# Shaping an antibody Fv against a CheW-like domain

The target was a CheW-like domain from Nitrosomonas, possibly one part of a larger protein. The site lay across strands and adjoining loops, with a mix of charged, polar and hydrophobic residues.

Target sequence: MTINAMPERQSSLTEQINKKAQETSATIPVLGITIGEDRWLIPMSNISEILPVPKITPVFLTQPWFLGVINVRGNVYGLCDLSHYLDNTSTCISAKNRVFLTIPRLGVSYAMLAGSVLGIRNLMEFVPQSDHEDKRPVVAGIYKDRQDRLWRMLNLPALLQLESFQRAGS

Starting Fv: VH: QVQLVQSGAEVKKPGASVKVSCKAFGYTFTSYYMHWVRQAPGQGLEWVGWIFPALGKTNYAQKFQGRVTMTRDTSISTAYMELSRLRSDDTAVYYCARATDENTALAIWGQGTMVTVSS VL: DIQMTQSPSSVSASVGDRVTIACRASESIFIELNWYQQRPGKAPQLLIYADDKLASGVPSRFSGSGSGTDFTLTINSLQPEDFATYYCQQTYDLPLTFGGGTKLEIK

Modelled complex:
């Protein structure tokens, strides 16, 4: 008998979030996060894992928004400070910050530093806004929730294809 | 100086209606959500709903749906809450409260209006 | 509806004490929790929003912590003006709901 006695576990935060998405019976589940002071939505289909901020190994001669590398169960990811990349405002990391990993189908090993997680929602509960104040390619749309709060949908595939993002080296 | 000033106390009989006013001073009335919260004597706080004065858009707690109407007059920077078909368990202090910029918290509160429903 | 349960319902303390007040949500509200102070005969006042952010003008002896379902308001070195009732409020989902309150009394 060769069954592993200690199987590798996903983060308990990831498990809690996945259970919440299933419990809501969400047709299009989205993750709510903060980036700086702004509210953002990320399609759950783009995310493989959400975890607390792990130990970061610095990498020199990189852009300031590239914080270094992290190791998640033996896999190495480049960690991007989304607030710094998008708004030139460096994140002061605290216990409430979270990291999300991009799914392997997107073809790159990136992790994104976000602020706090604001919950799992069903996109069907949001009202799309036709107002086009934010034209950045990383913004897939602007939405209002049932409380009339504004959210930006992150276009993660578009972000990963930006030349400026792909050039983390200086 | 930012403040909210509410109308005076009201005594009503069961089945009547009451309309409470809330006049805003010292800020752009149309830029912030106005919430209404009530507190029965000796009890906790209960959210009634909100109005966005620029558009007149409202959202009511299900418990009050069909009995509450929130309106505003932007020319005099005043919000109103009308509660109909009053019953004795509607006896409470009714507060208006201005939300923060993002409608995430209740930053500025009126002094409260006591509404007493008794036969 | 999301139910908010506060404990204790009352607490007696002296000036200079450290006091903690607990708030529990019936389901995860992540960080979407506010704290209010209500002095006797007065309207509530915002103390803390988004779990741990101090509202304008609030002294640093107040702090919030927690996430998910379990939240705590802490008051370090109580002052005479801190004897009041404290309410938590969730803003994760409608209807907005408050805890039942915690009355902080002078010992």
């Amino acid at each position: 008998m060769t069954i592993n006695a200690m199987p590798e576990r996903q983060s308990s935060l990831t498990e809690q979030i996945n259970k919440k998405a299933q419990e809501t019976s969400a047709t299009i589940p989205v993750l709510g996060i903060t980036i700086g002071e702004d509210r953002w939505l990320i399609p759950m289909s783009n995310i493989s894992e959400i975890l607390p901020v792990p130990k970061i190994t610095p990498v020199f001669l990189t852009q300031p928004w590239f914080l270094g590398v992290i190791n998640v169960r033996g896999n190495v990811y480049g960690l991007c400070d989304l607030s710094h990349y998008l708004d030139n405002t460096s994140t002061c990391i605290s216990a409430k910050n979270r990291v999300f990993l991009t799914i392997p189908r997107l073809g790159v090993s990136y992790a994104m530093l976000a602020g706090s997680v604001l919950g799992i929602r069903n996109l069907m509960e949001f009202v799309p806004q036709s107002d086009h104040e934010d034209k950045r390619p990383v913004v897939a749309g602007i939405y209002k929730d049932r409380q009339d709060r504004l959210w930006r949908m992150l276009n993660l595939p578009a972000l990963l294809q930006l030349e400026s993002f792909q050039r983390a080296g200086s | 100086q930012v403040q909210l000033v509410q109308s005076g106390a009201e005594v009503k009989k069961p089945g009547a209606s009451v309309k409470v006013s809330c006049k805003a001073f010292g800020y752009t009335f149309t830029s912030y959500y106005m919430h209404w919260v009530r507190q029965a004597p000796g009890q906790g706080l209960e959210w009634v709903g909100w109005i966005f004065p620029a558009l007149g858009k409202t959202n009511y707690a299900q418990k009050f749906q069909g009995r509450v109407t929130m309106t505003r007059d932007t020319s005099i920077s005043t919000a109103y809450m009308e509660l109909s078909r009053l019953r004795s368990d509607d006896t409470a202090v009714y507060y208006c409260a201005r939300a923060t910029d993002e409608n995430t918290a209740l930053a500025i509160w009126g002094q409260g209006t006591m509404v007493t429903v008794s036969s | 509806d999301i139910q908010m349960t506060q404990s204790p319902s009352s607490v007696s303390a002296s000036v200079g004490d450290r006091v903690t007040i607990a708030c529990r949500a019936s389901e995860s509200i992540f960080i979407e929790l506010n704290w209010y102070q209500q002095r006797p005969g007065k309207a509530p006042q915002l103390l803390i929003y988004a779990d741990d952010k101090l509202a304008s003008g609030v002294p640093s002896r107040f702090s919030g912590s927690g996430s998910g379902t379990d939240f705590t308001l802490t008051i370090n070195s109580l002052q005479p003006e801190d004897f009041a009732t404290y309410y938590c409020q969730q803003t994760y989902d409608l209807p907005l709901t408050f805890g039942g309150g915690t009355k902080l009394e002078i010992k």

Every pose and binding outcome here came from predicted structures, and none was measured. Numbering runs sequentially along each chain and follows no antibody scheme. Each round was made from, and compared with, the best design so far, called the parent.

## The light-chain CDR-L2 and CDR-L3 loops

Round 1 made the light-chain swap Asp52Asn, where the aspartate had only grazed target Lys96. The modelled interface deteriorated. No reliable pose emerged, but removing a negative charge near that lysine may have cost some attraction.

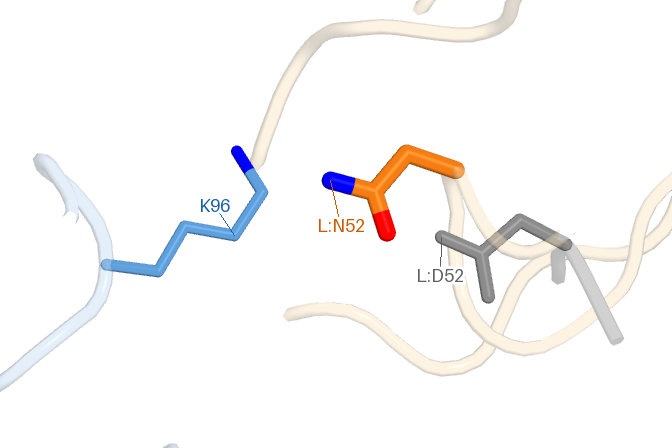
Light-chain Asp52Asn beside target Lys96, with the old side chain gray, the new one orange and the target blue. These views use one predicted model apiece and draw its polar contacts as dashes; the text follows the consensus of the predictions, so the two can differ.

Round 2 combined light-chain Asp52Tyr, again near target Lys96, with light-chain Tyr92Met. Tyr92 had rested against target Arg121 and hydrogen-bonded through its backbone to Gln147. This time the modelled interface deteriorated sharply. The variant could not be placed with confidence, and neither swap could be blamed alone.

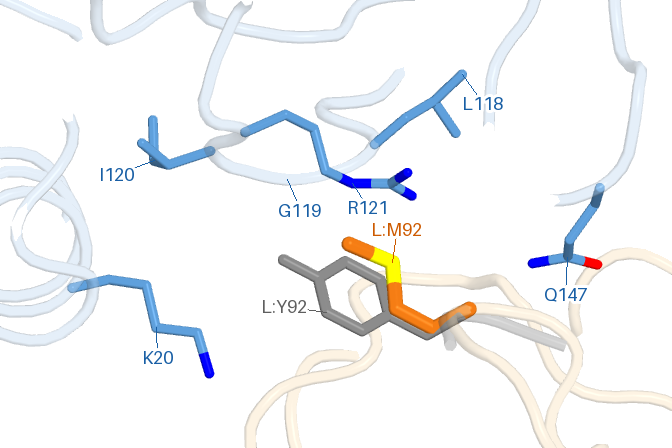
Light-chain Tyr92Met, laid onto the parent's pose, near target Leu118, Arg121 and Gln147.

Light-chain Thr91, whose backbone hydrogen-bonded to target Gln147 and Arg149, underwent Thr91Pro in round 3. A large deterioration of the modelled interface followed, leaving no trustworthy pose. Proline lacks an amide hydrogen and restricts the backbone, so it may have distorted the loop that presented those bonds.

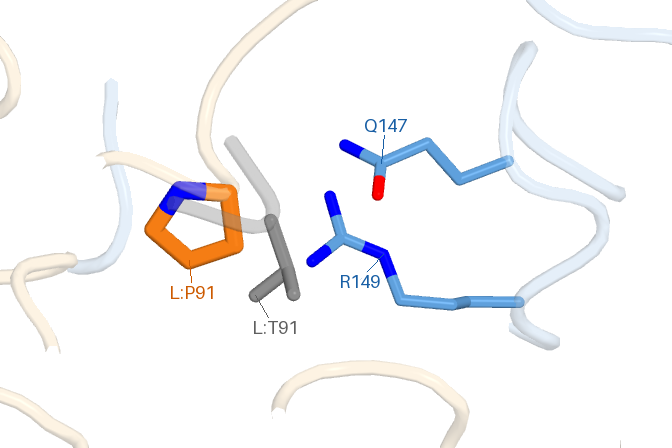
Light-chain Thr91Pro with target Gln147 and Arg149.

## Around target Asp148 and Leu118

Round 4 tried heavy-chain Tyr33Asp. The tyrosine had lain against target Asp148 and hydrogen-bonded to it. The modelled interface deteriorated severely. Although the pose was uncertain, the swap plausibly replaced a hydrogen-bond donor with a charge that repelled Asp148.

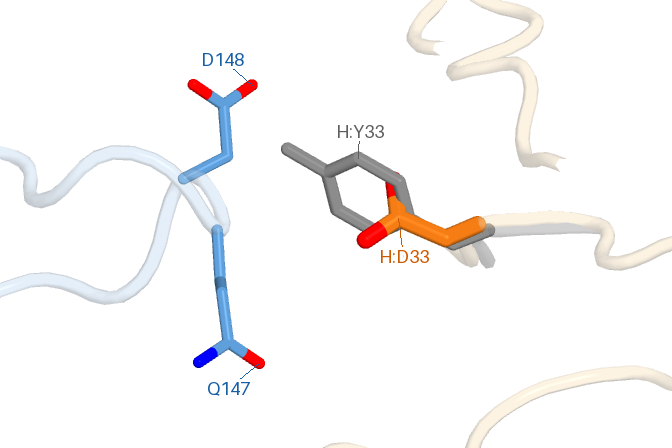
Heavy-chain Tyr33Asp, laid onto the parent's pose, with target Gln147 and Asp148.

In round 5, light-chain Ile31Asn replaced a CDR-L1 side chain nestled against target Lys96, Ser116 and Leu118. The modelled interface deteriorated greatly, and no dependable pose remained. A small, neutral amide was probably a poor substitute for isoleucine's hydrophobic surface.

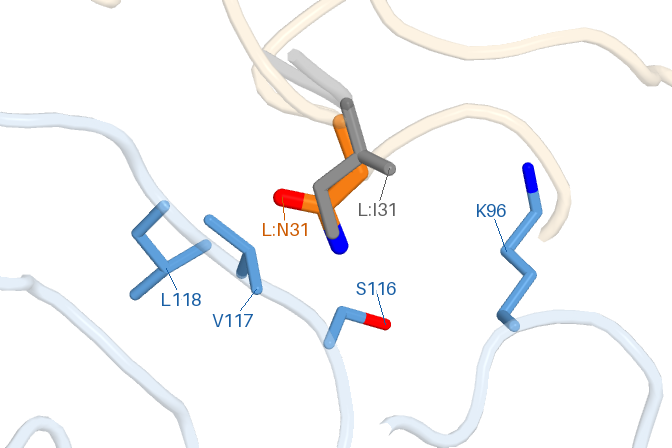
Light-chain Ile31Asn, laid onto the parent's pose, with target Lys96, Ser116, Val117 and Leu118.

## The heavy-chain CDR-H2 loop

Round 6 introduced heavy-chain Phe52Lys at a position with no consistent target contact. The modelled interface improved, and this variant became the parent. The lysine found no lasting partner either, while light-chain Leu94 lost its packing against target Arg146, so the contacts did not explain the gain.

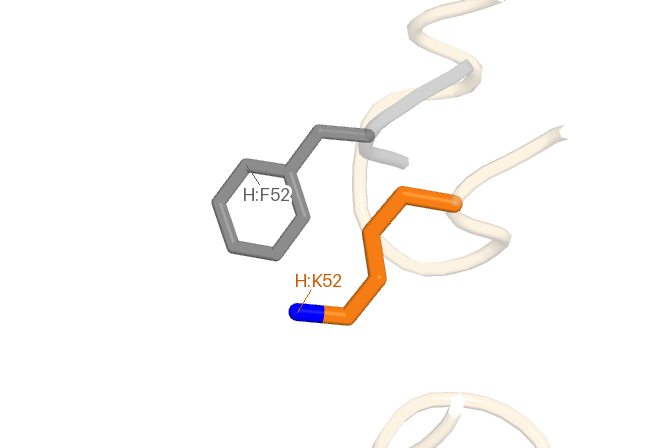
Heavy-chain Phe52Lys, with no target residue near enough to be drawn.

## The light-chain surface facing Lys96

Round 7 paired light-chain Ile31Glu and Lys53His. Ile31 had contacted target Lys96, Ser116 and Leu118, while Lys53 had formed a salt bridge with target Glu37. Together the swaps made the modelled interface deteriorate. Glu31 formed a salt bridge with Lys96 and a hydrogen bond to Ser116 but left Leu118, and His53 had no stable partner. Heavy-chain Lys52 paired with target Asp148, close to the like charge of target Lys144. The new polar contacts apparently did not repay what was lost.

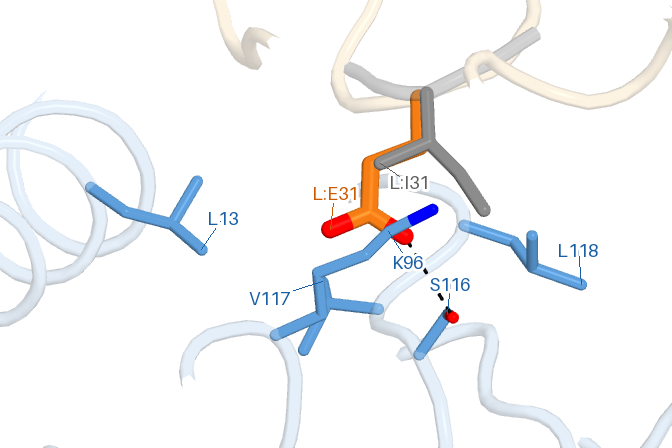
Light-chain Ile31Glu with target Lys96, Ser116, Val117 and Leu118.

Light-chain Ala50Asp and Asp51Gln came in round 8. Ala50 had brushed target Lys96, and Asp51 had held it in a salt bridge. The modelled interface deteriorated. Asp50 made no persistent contact, Gln51 scarcely reached the lysine, and heavy-chain Glu102 lost its bridge to target Arg39. An acid one position over seemed unable to replace the original.

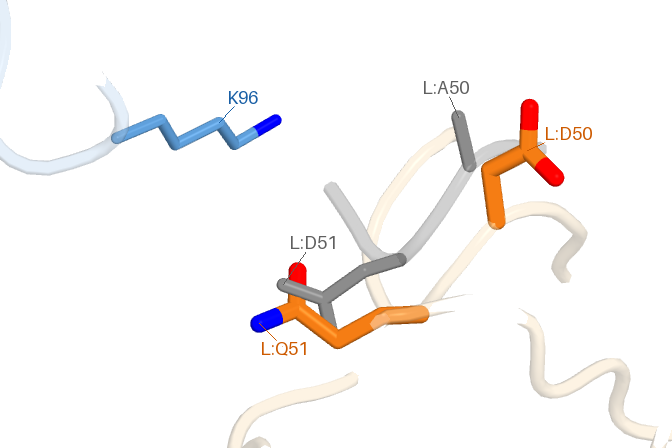
Light-chain Asp51Gln and Ala50Asp beside target Lys96.

Round 9 brought light-chain Ser28Gly and Ile31Ala. Ser28 had hydrogen-bonded to target Gln16, and Ile31 had covered target Lys96, Ser116 and Leu118. The result was a deterioration of the modelled interface. Gly28 lost contact and Ala31 merely skimmed target Val117, although the backbone of light-chain Gly66 gained a hydrogen bond to Lys96. The trimmed residues probably lacked the reach of the originals.

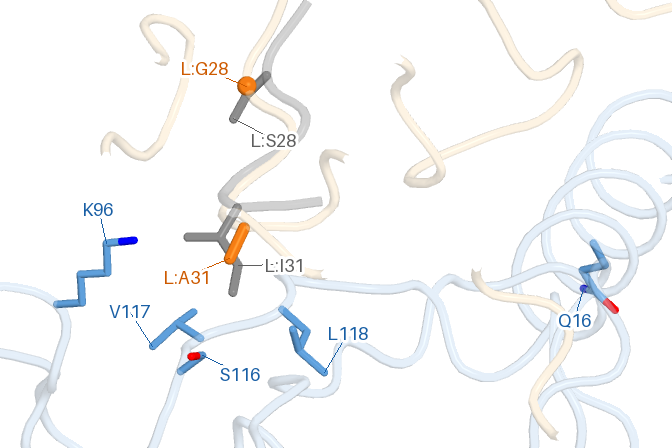
Light-chain Ile31Ala and Ser28Gly with target Gln16, Lys96 and Ser116 to Leu118.

## Both chains around target Gln147 to Arg149

Round 10 joined heavy-chain Tyr33Met with light-chain Phe30Leu. Tyr33 had hydrogen-bonded to target Asp148, and Phe30 had spread across target Ile17, Lys20 and Val117 to Gly119. The modelled interface deteriorated steeply, with no credible pose. Losing the hydrogen-bond donor, the broad phenyl ring or both could have been responsible.

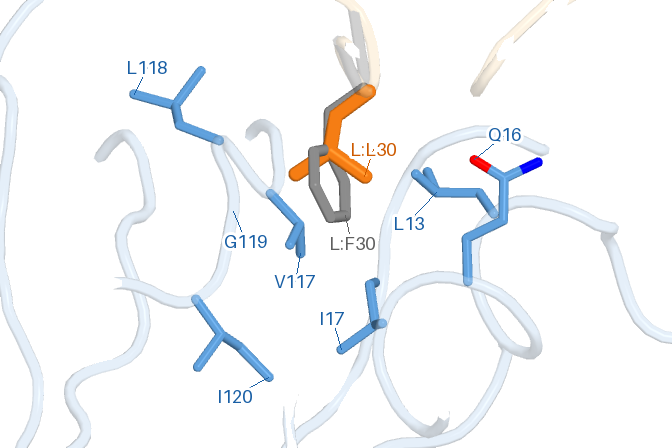
Light-chain Phe30Leu with target Ile17, Val117, Leu118 and Gly119.

Round 11 combined heavy-chain Asp101Lys with light-chain Thr91Asp. Asp101 had no regular target partner, whereas the Thr91 backbone bonded to target Gln147 and Arg149. The modelled interface improved, and both swaps passed into the parent. Asp91 kept those backbone bonds, and Lys101 still had no settled contact. Target Arg39 switched its salt bridge from heavy-chain Glu102 to light-chain Glu32. Light-chain Gly66 gained a backbone bond to target Lys96, and light-chain Lys53 lost its bridge to target Glu37. An acid near Arg149 may have helped, but neither swap was tested alone.

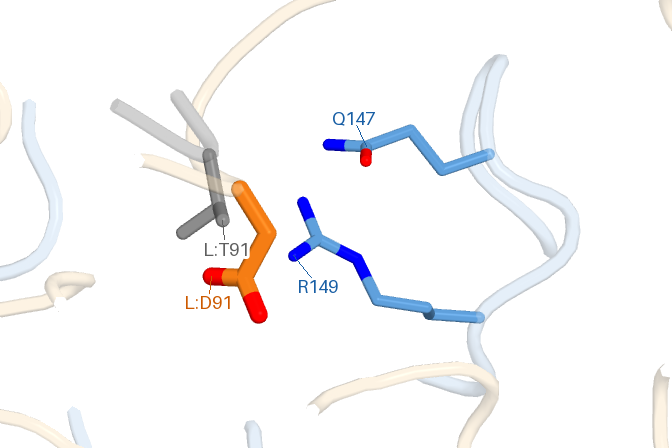
Light-chain Thr91Asp with target Gln147 and Arg149.

Heavy-chain Asn103Asp, in round 12, changed a CDR-H3 residue that had hydrogen-bonded to the backbone of target Gln147. The modelled interface deteriorated markedly. Asp103 held no steady contact, and heavy-chain Tyr33, Trp50 and Lys57 each lost an interaction with target Asp148, though heavy-chain Lys52 gained a bridge to it. Aspartate cannot donate the amide's hydrogen bond, and its charge probably repelled Asp148.

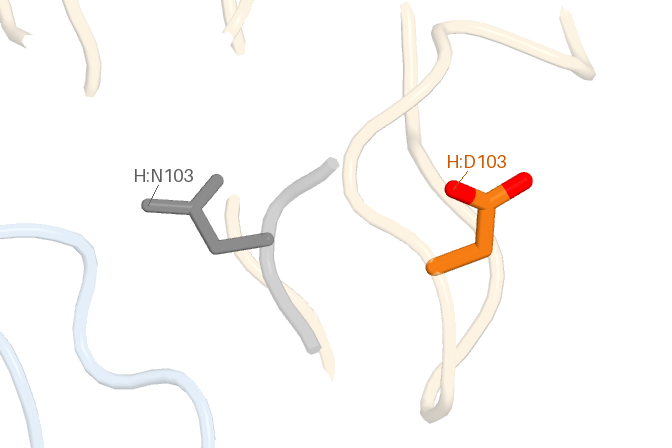
Heavy-chain Asn103Asp, with the parent laid onto the new pose and no target residue near enough to be drawn.

Round 13 made heavy-chain Tyr33Asn and Leu55Asp. Tyr33 had pressed against target Asp148, bonding to its side chain and backbone, while Leu55 had no sustained contact. With this pair the modelled interface improved, giving a new parent. Asn33 kept a hydrogen bond to Asp148, and Asp55 remained unengaged. Heavy-chain Lys52, now near target Lys144, took over packing and charge pairing with Asp148 from heavy-chain Lys57, and heavy-chain Asn103 lost its bond to target Gln147. The smaller donor at position 33 may have made room for Lys52, though Asp55 could also have contributed.

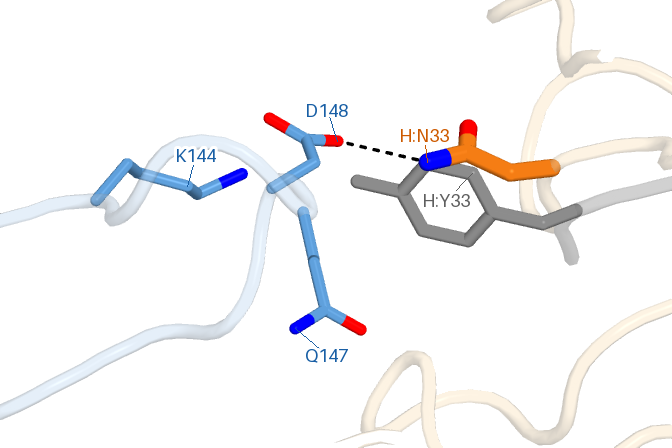
Heavy-chain Tyr33Asn with target Lys144, Gln147 and Asp148.

## The light-chain CDR-L3 side chains

Round 14 tested light-chain Leu96Val, where the leucine had lightly touched target Gln147. The modelled interface deteriorated. Valine made the same glancing contact, so the contacts offered no explanation.

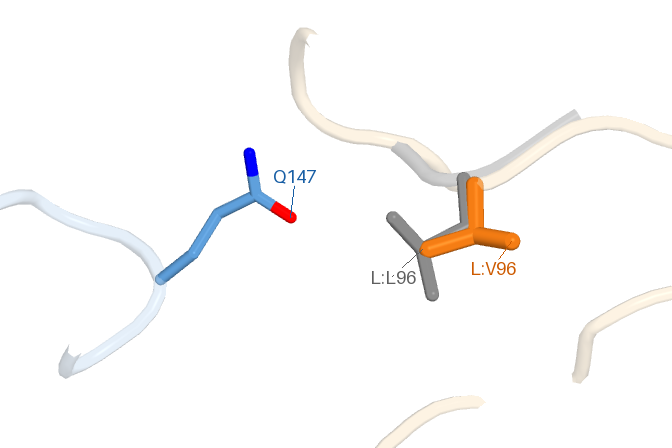
Light-chain Leu96Val beside target Gln147.

In round 15, light-chain Tyr92Asp replaced a residue that had leaned on target Arg121 and made backbone bonds to Gln147 and Arg149. Here too the modelled interface deteriorated. Asp92 formed a salt bridge with Arg121 and kept the bond to Gln147, but not the one to Arg149. Heavy-chain Thr104 gained packing against Arg149, and light-chain Tyr49 a hydrogen bond to target Glu37. However, light-chain Glu32 lost its own bridge to Arg121, suggesting that the swap traded one charge pair for another while giving up the ring.

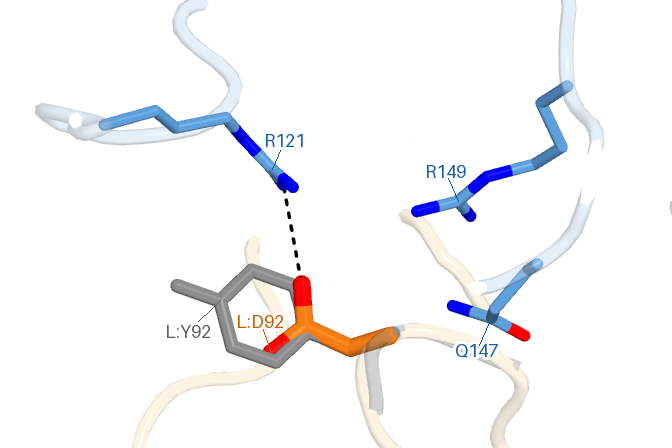
Light-chain Tyr92Asp, with the parent laid onto the new pose, near target Arg121, Gln147 and Arg149.

## The whole interface

The best design came from round 13. It carried heavy-chain Tyr33Asn, Phe52Lys, Leu55Asp and Asp101Lys, plus light-chain Thr91Asp. Its modelled interface was confidently predicted and greatly improved over the start.

Final Fv: VH: QVQLVQSGAEVKKPGASVKVSCKAFGYTFTSYNMHWVRQAPGQGLEWVGWIKPADGKTNYAQKFQGRVTMTRDTSISTAYMELSRLRSDDTAVYYCARATKENTALAIWGQGTMVTVSS VL: DIQMTQSPSSVSASVGDRVTIACRASESIFIELNWYQQRPGKAPQLLIYADDKLASGVPSRFSGSGSGTDFTLTINSLQPEDFATYYCQQDYDLPLTFGGGTKLEIK

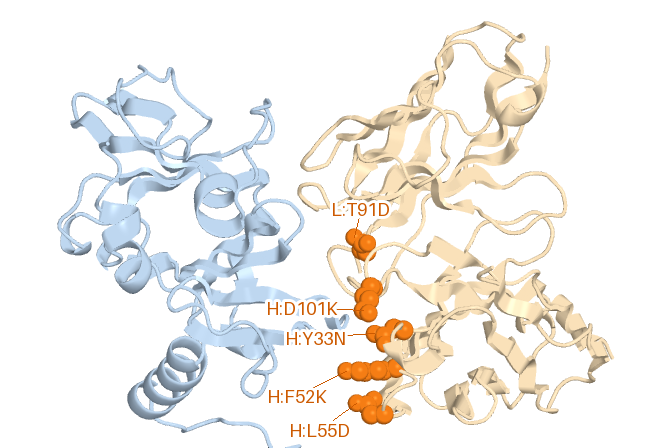
The final complex, with the target pale blue, the binder pale orange and side chains that differ from the start as orange spheres.

The predictions favored hydrophobic bulk at light-chain Phe30 and Ile31 over target Ser116 to Gly119, and an aromatic light-chain Tyr92 against Arg121. Around this patch they favored well-placed light-chain acids: Glu32 for target Arg39 and Arg121, Asp51 and Asp52 for Lys96, and Asp93 for Arg146. The backbone of light-chain positions 91 and 92 held target Gln147 and Arg149. Target Asp148 was best served by neutral donors at heavy-chain Asn33 and Asn103, with a positive charge at heavy-chain Lys52.

The predictions disfavored acids at heavy-chain positions 33 and 103. In the light chain, they disfavored proline at 91, valine in place of Leu96, smaller or polar residues at 31, and removal of the acids facing target Lys96. Variants that gained a salt bridge while giving up the packing of light-chain Ile31 or Tyr92 were predicted to fare worse.